The target was an MmpS family membrane protein from Flavobacterium, possibly a single domain of it: MKNPFVYLLIAFMALTSCSSDDDKGSTGSREIKYEITGNYSGAKIDVTYTENGGATTAEATKLPWTKTFTAAADTHGAGFSAGAGDAKPGEKITLSIYQGGKLKKSQEATATSDGMLIANVTTTF

The starting design was a minibinder of 93 residues: DLEEYIERLYELLKQVEGNEQKQRQALELIEEIIAEAMMSEDTRPDARKVRKKYEEYLANPSIPALKELIQSAVRLVQLMIFFAQLRALLGIN

Modelled complex:
Amino acid sequence: MKNPFVYLLIAFMALTSCSSDDDKGSTGSREIKYEITGNYSGAKIDVTYTENGGATTAEATKLPWTKTFTAAADTHGAGFSAGAGDAKPGEKITLSIYQGGKLKKSQEATATSDGMLIANVTTTF
Amino acid sequence: DLEEYIERLYELLKQVEGNEQKQRQALELIEEIIAEAMMSEDTRPDARKVRKKYEEYLANPSIPALKELIQSAVRLVQLMIFFAQLRALLGIN
């Protein structure tokens, strides 16, 4: 049995009273945006992303795909994943996390000869 | 490697129609993924949702239902990757 002591990190993501309205520029902001851009031409991208209090699944049927949320005061991590198996070889997607409108982290993936796109981005703040 | 699970699932997604051996391989892989995800409180609730879909598939098998189950397993692995990456960034073993 795996010991899930990492569940202490979920508490950082799950619960807070209220975000501060004081904006100290992009690095002090609680506004998070996930974005997928690129030229993927298949039917849908499987997306899993974290938001306050848990993770949510989605399907990106058009690019760009975006999700914006305000992170709770005790949330210190954000991340999302994208996957597709029906891309044309050489197609590219870019996953980006923005904090306060400023790029925090990104990763590009290029579709394999088998048409696979797999990318994951996680950051702390 | 958790990304390898996703690669294998997408390969099987393309191969299960008309291929009983690949259908069995997909179910075995999904069972393995569910079992691994059940070991962590972080992913256990989502693993239970995929297990319910797995049980529903067994009760009423079809190729469309199997493909939906495979894609649900992909999303469960994506969640497992997120928590693994977050632990690494926060320095938690």
């Amino acid at each position: 049995m795996k010991n899930p002591f990492v569940y202490l990190l979920i508490a950082f993501m799950a619960l807070t009273s209220c975000s501060s309205d004081d904006d100290k520029g992009s690095t002090g902001s609680r506004e998070i945006k996930y974005e997928i851009t690129g030229n993927y031409s298949g039917a849908k991208i499987d997306v899993t992303y974290t938001e306050n209090g848990g993770a949510t699944t989605a399907e990106a049927t058009k690019l760009p795909w975006t999700k914006t949320f305000t992170a709770a005061a005790d949330t210190h991590g954000a991340g999302f994943s994208a996957g597709a198996g029906d891309a044309k070889p050489g197609e590219k997607i870019t996953l980006s996390i923005y904090q306060g409108g400023k790029l925090k982290k990104s990763q590009e993936a290029t579709a394999t000869s088998d048409g696979m796109l797999i990318a994951n981005v996680t950051t702390t703040f | 490697d958790l990304e390898e699970y996703i690669e294998r699932l997408y390969e099987l997604l393309k191969q299960v129609e008309g291929n009983e051996q690949k259908q069995r391989q997909a179910l075995e892989l999904i069972e393995e993924i569910i079992a691994e995800a059940m070991m962590s409180e972080d992913t256990r609730p989502d693993a239970r949702k995929v297990r319910k879909k797995y049980e529903e598939y067994l009760a009423n098998p079809s190729i469309p239902a199997l493909k939906e189950l495979i894609q649900s397993a992909v999303r469960l692995v994506q969640l497992m990757i997120f928590f693994a990456q977050l632990r690494a960034l926060l320095g938690i073993n």

The site was mostly a face of β-strands, rich in threonine, glycine and alanine, with an acidic D46 and a hydrophobic pair, M116 and I118. The binder laid helices 1 and 4 across it. All structures and binding outcomes described here come from computation, not from experiment. Each variant was compared with the reference, meaning the best design up to that point.

D42Q was predicted to be harmless. This helix 3 position made no lasting target contact as either an acid or an amide, and the starting design remained the reference.

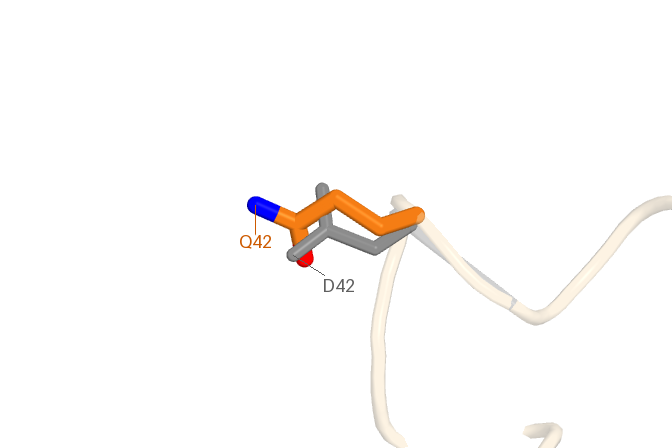
D42Q, with the old binder overlaid on the new pose, the old side chain gray and the new one orange; target residues, blue in close-ups, are too distant to appear. The close-ups each come from a single predicted structure, whose polar contacts are dashed; a bond that most other predictions lack is treated as absent in the text.

E41P left predicted affinity about level. The glutamate in helix 3 had rested against target P4, and proline gave up that contact at no apparent cost.

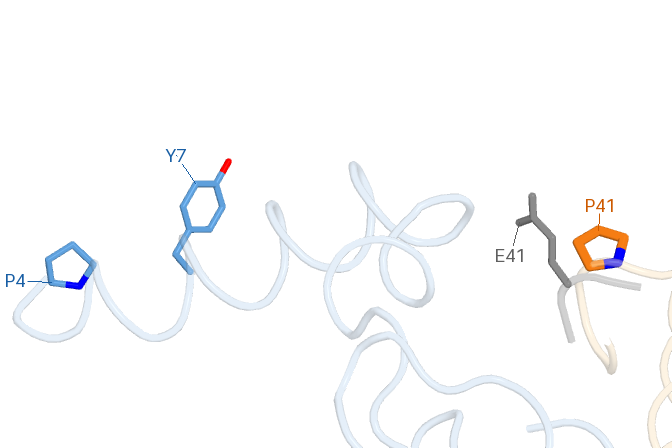
E41P beside target P4 and Y7.

N93Q, at the binder's C terminus, was predicted to be tolerated. The pose shifted, but neither amide held a steady contact with the target.

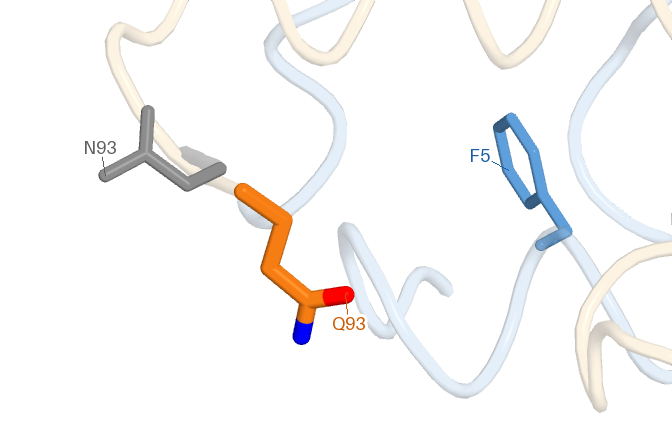
N93Q with target F5.

I92N made little difference to predicted binding. The loop isoleucine had only grazed target F5, so there was probably little to lose when asparagine found no regular partner.

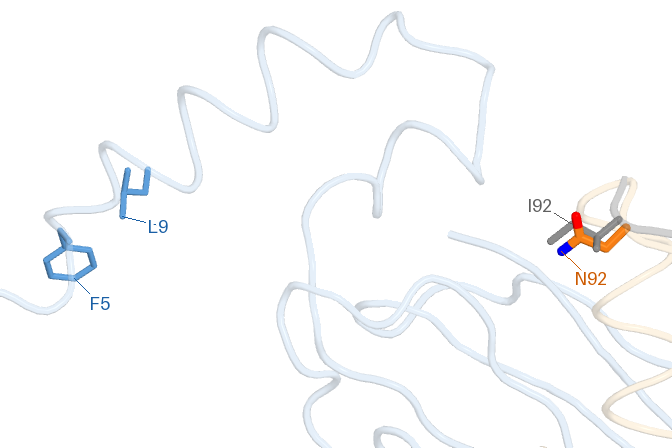
I92N with target F5 and L9.

Q71R was predicted to be helpful and became the reference. In helix 4, the glutamine had hydrogen-bonded to target K44. Arginine lay against that lysine and formed a salt bridge with target D46. The new ion pair presumably outweighed the cost of bringing two positive side chains together.

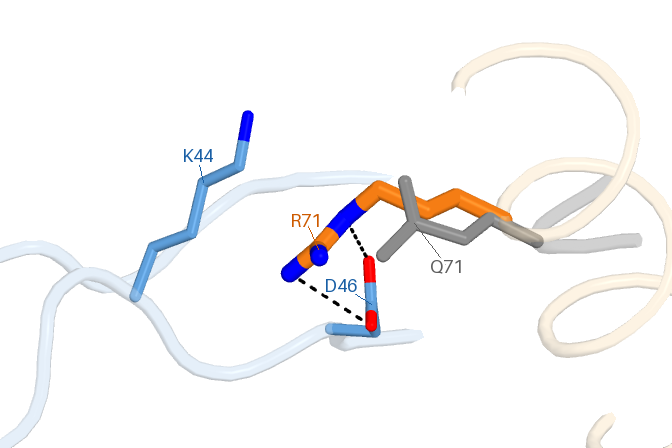
Q71R with target K44 and D46.

With I81T, predicted affinity held steady. Threonine, β-branched like isoleucine, still sat against target N120 from helix 4. Target N120 also exchanged a hydrogen bond with binder E3 for one with binder Q85, possibly an even trade.

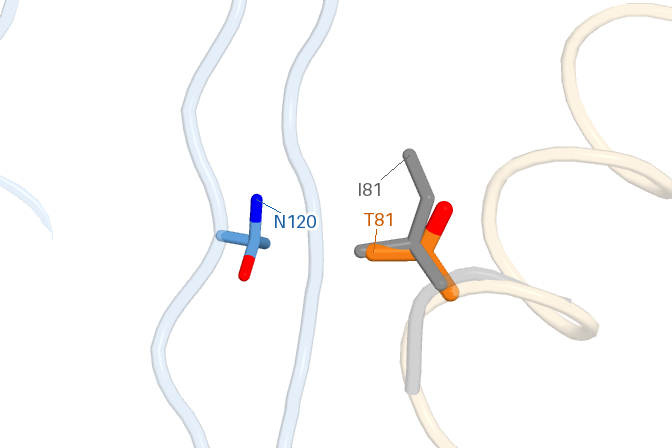
I81T next to target N120.

R75N was predicted to be severely damaging. From helix 4, the arginine had formed a salt bridge with target D46, leaned on T57 and shared a backbone hydrogen bond with T48. The variant could not be placed reliably on the target, so its contacts are unknown. A short, neutral asparagine cannot supply the salt bridge, which is a plausible cause.

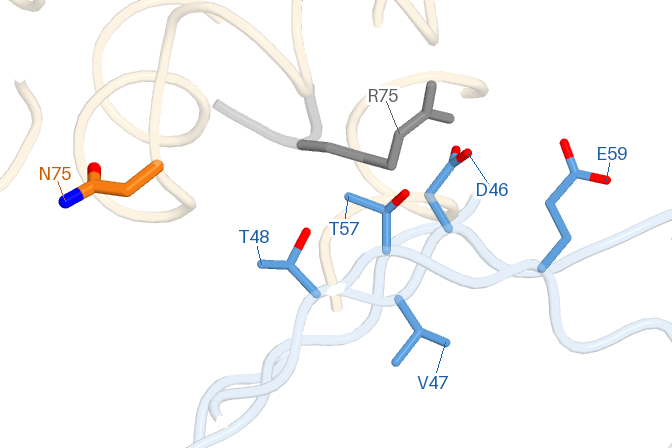
R75N overlaid on the earlier design's pose, with target D46, V47, T48, T57 and E59.

Y10F lowered predicted affinity. The helix 1 ring still covered target G83, A84, G85 and M116, but the hydrogen bonds to D46 and to the backbone of G83 and A84 were gone. Phenylalanine is tyrosine without its hydroxyl, so the comparison suggests that this polar group contributed something that packing alone could not.

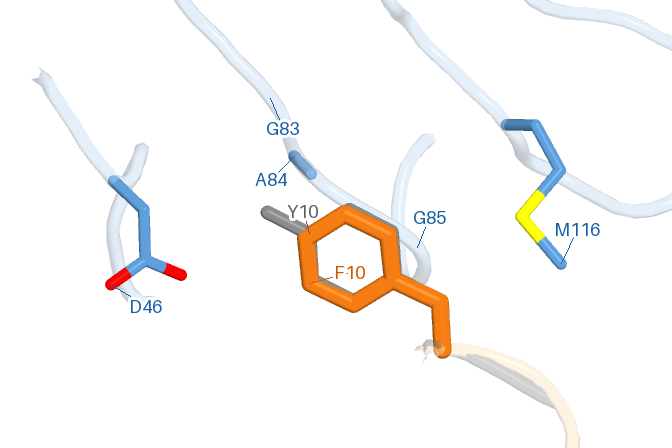
Y10F among target D46, G83, A84, G85 and M116.

F82V was predicted to be advantageous, and it joined Q71R in the reference. The phenylalanine in helix 4 had spread over target T50, A78, G79 and T122, whereas valine settled on G79, F80 and S81. Elsewhere, binder V74 and Q78 gained packing against target D46, and binder L86 reached target G77. A compact side chain may have let the helix lie closer to the strands than the bulky ring allowed.

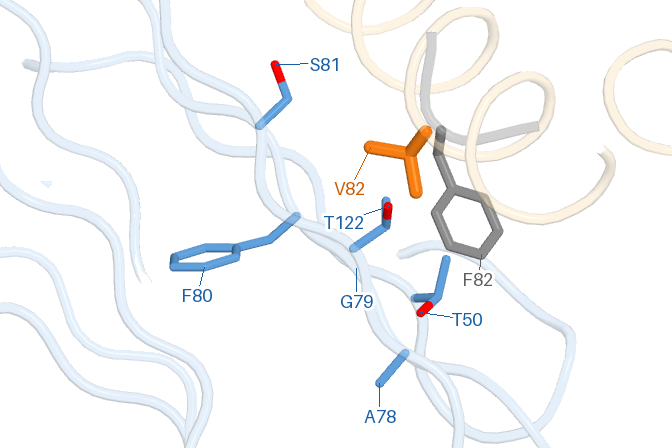
F82V with target T50, A78, G79, F80, S81 and T122.

E3I was predicted to be neutral. Isoleucine kept this helix 1 position against target I118 but could not hydrogen-bond to N120, and binder E7 lost its own contact with I118. Neither lost interaction appeared essential.

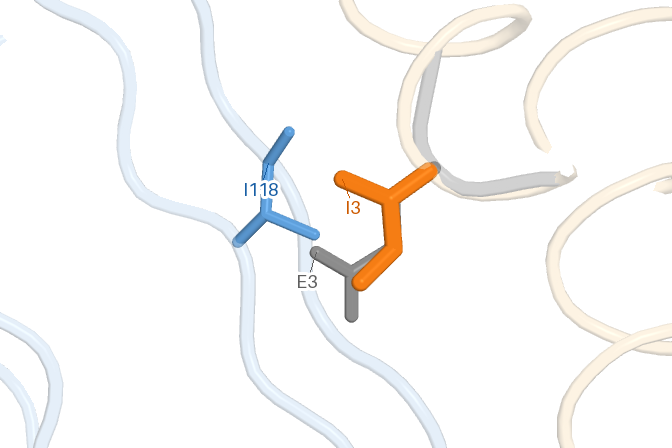
E3I and target I118, with the old binder superimposed on the new pose.

For L90Y, the prediction was essentially unchanged. Near the end of helix 4, leucine had touched target T124. Tyrosine kept that contact, reached target V6 and hydrogen-bonded to the backbone of H76 and G77. The contacts do not explain why these additions brought no gain.

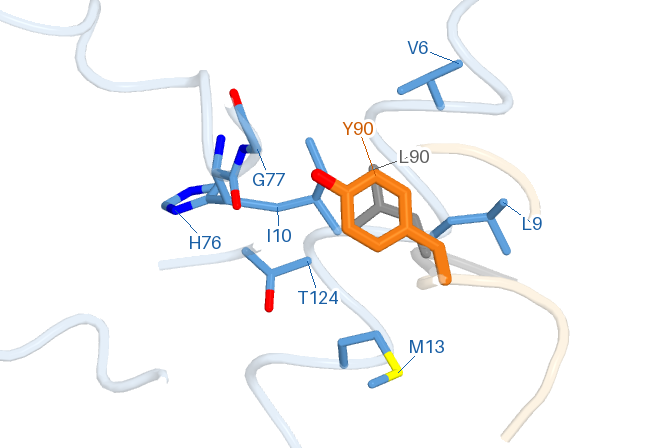
L90Y with target residues including V6, H76, G77 and T124, the old binder overlaid on the new pose.

L90I was predicted to be harmless. Isoleucine only brushed target T124, where leucine had made fuller contact. With both a larger and a smaller footprint tolerated, position 90 seemed to matter little.

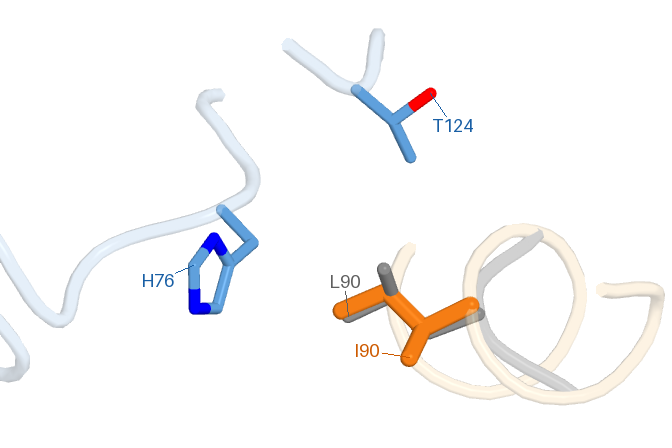
L90I near target H76 and T124.

Q85M neither raised nor lowered predicted affinity appreciably. The helix 4 glutamine had touched and hydrogen-bonded to target T122, while methionine lay against both N120 and T122. Broader packing may have made up for the missing bond.

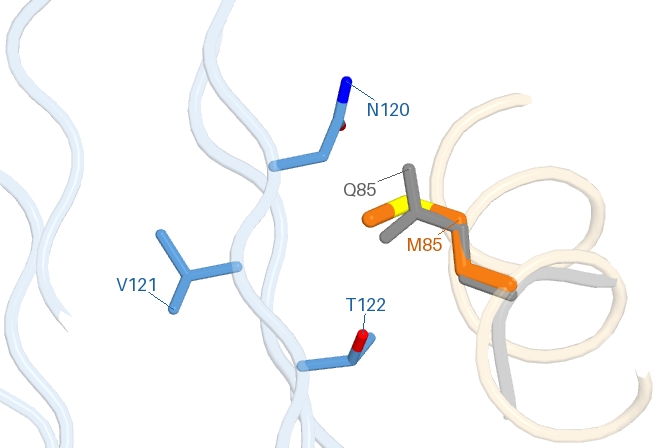
Q85M with target N120, V121 and T122, the old binder superimposed on the new pose.

L79N was tolerated in the prediction. Leucine had rested on target T48 and A55, which the polar asparagine scarcely reached. Binder F83, a turn further along helix 4, picked up contacts with target G54 and A55, perhaps offsetting the loss.

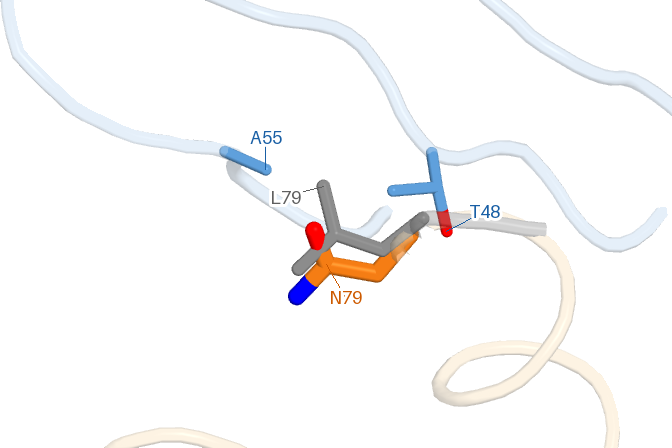
L79N beside target T48 and A55.

L86I had no clear effect on predicted binding. Both isomers met target G77, A78 and T122 from helix 4, so that patch apparently accepted either branching pattern.

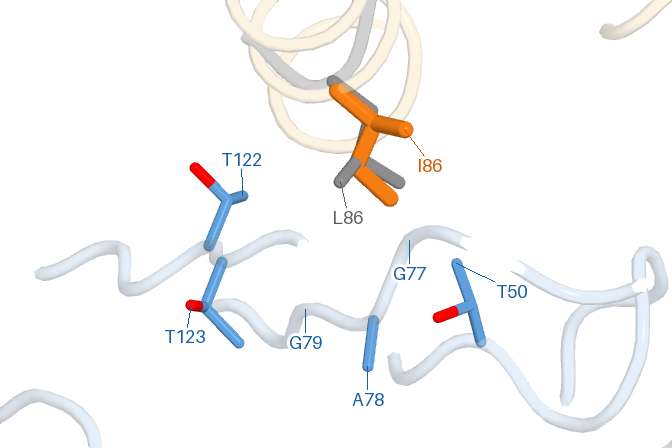
L86I with target T50, G77, A78, G79, T122 and T123.

With Y10E, predicted affinity fell sharply. Glutamate lost the tyrosine's hydrogen bonds and its packing over target G83 to G85, and merely skimmed M116 and I118. The pose shifted: binder E3 and E7 let go of target I118, binder V74 and Q78 moved onto it, and binder K14 came against target D114. The bond from binder E3 to target N120 also disappeared. Where Y10F had removed only the hydroxyl, this change removed the ring too and put an acid where the tyrosine had bonded to target D46, which probably explains the larger drop.

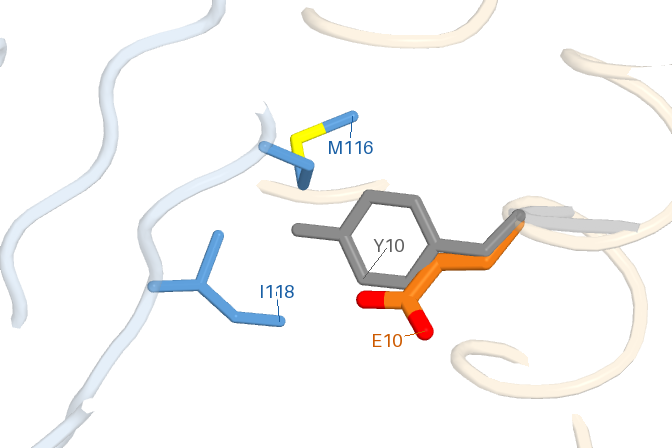
Y10E with target M116 and I118, the old binder overlaid on the new pose.

L89E was predicted to be tolerated. The helix 4 leucine had stretched across target T122, T123 and T124. Glutamate stayed against T122, hydrogen-bonded to it and formed a salt bridge with target K105, so polar interactions seem to have replaced the lost packing about equally.

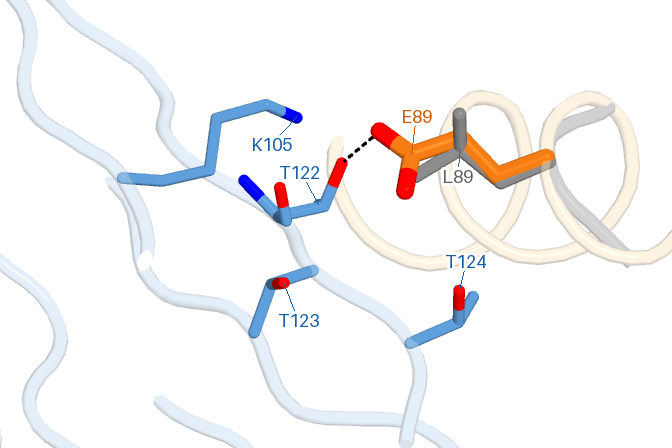
L89E with target K105, T122, T123 and T124.

E7F left the predicted binding much as it was. In helix 1, glutamate had leaned on target I118, and phenylalanine leaned on M116 instead. Exchanging one hydrophobic partner for the other offered no evident advantage.

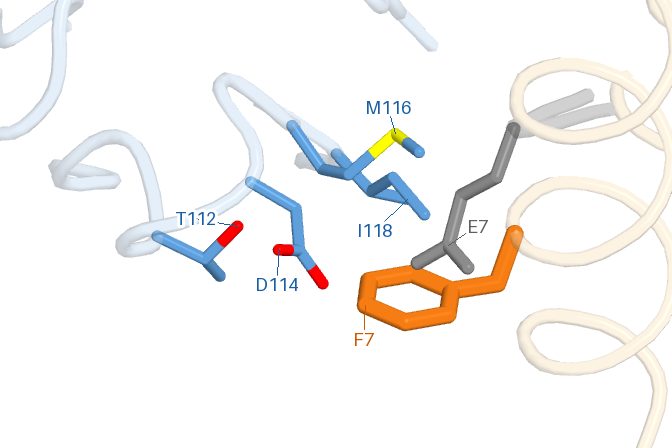
E7F near target T112, D114, M116 and I118.

Q78D was predicted to be very harmful. From the middle of helix 4, glutamine had hydrogen-bonded to the backbone of target D46 and T48 and to the T48 side chain. The shorter aspartate still touched T48 and S81 and bonded to S81, but made none of the original bonds. Lost reach, together with a negative charge near target D46, is the likely reason. Binder E3 also left target I118, and new contacts from binder F83 and Q85 to target A55 and N120, respectively, did not compensate.

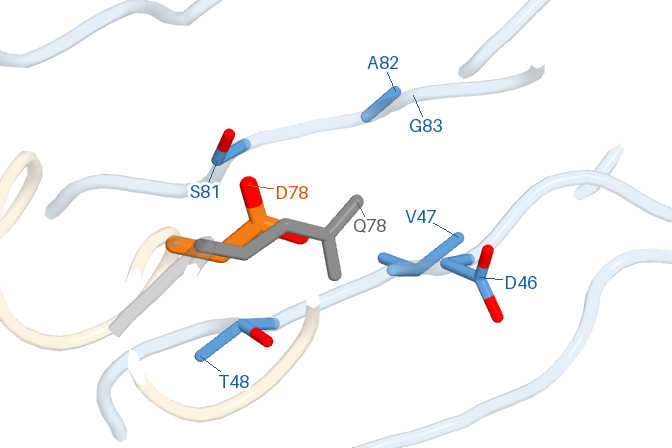
Q78D among target D46, V47, T48, S81, A82 and G83.

The best design overall was Q71R+F82V, which had a confidently modelled interface and was predicted to bind far better than the start: DLEEYIERLYELLKQVEGNEQKQRQALELIEEIIAEAMMSEDTRPDARKVRKKYEEYLANPSIPALKELIRSAVRLVQLMIVFAQLRALLGIN

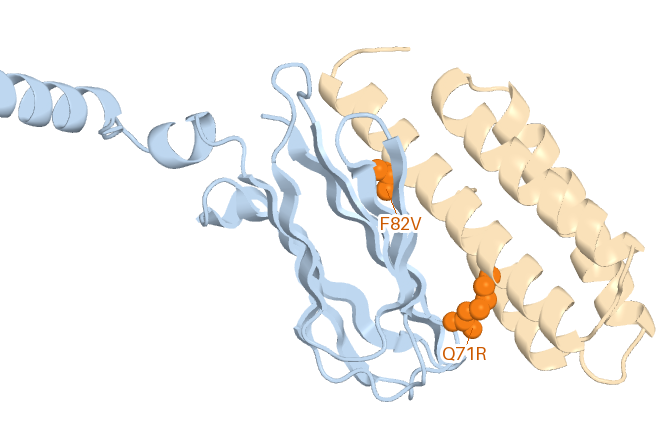
The whole final complex, with the target pale blue, the binder pale orange and the side chains of Q71R+F82V as orange spheres.

The predictions favor a binder organized around target D46 and the exposed backbone nearby. On the binder, that means arginines at 71 and 75 to pair with the acid, a glutamine at 78 long enough to bond to the strand backbone, and a tyrosine at 10 supplying both a ring over target G83 to G85 and a hydrogen-bonding hydroxyl. At binder position 82, over target G79 to S81, they favor a compact valine to seat the helix rather than a large phenylalanine.

Binder positions 3, 7, 79, 81, 85, 86, 89 and 90 accepted the changes tried without a clear predicted gain, as did the outlying 41, 42, 92 and 93. The predictions argue against acids at binder positions 10 and 78, against removing the hydroxyl at 10, and against a short, neutral side chain at 75.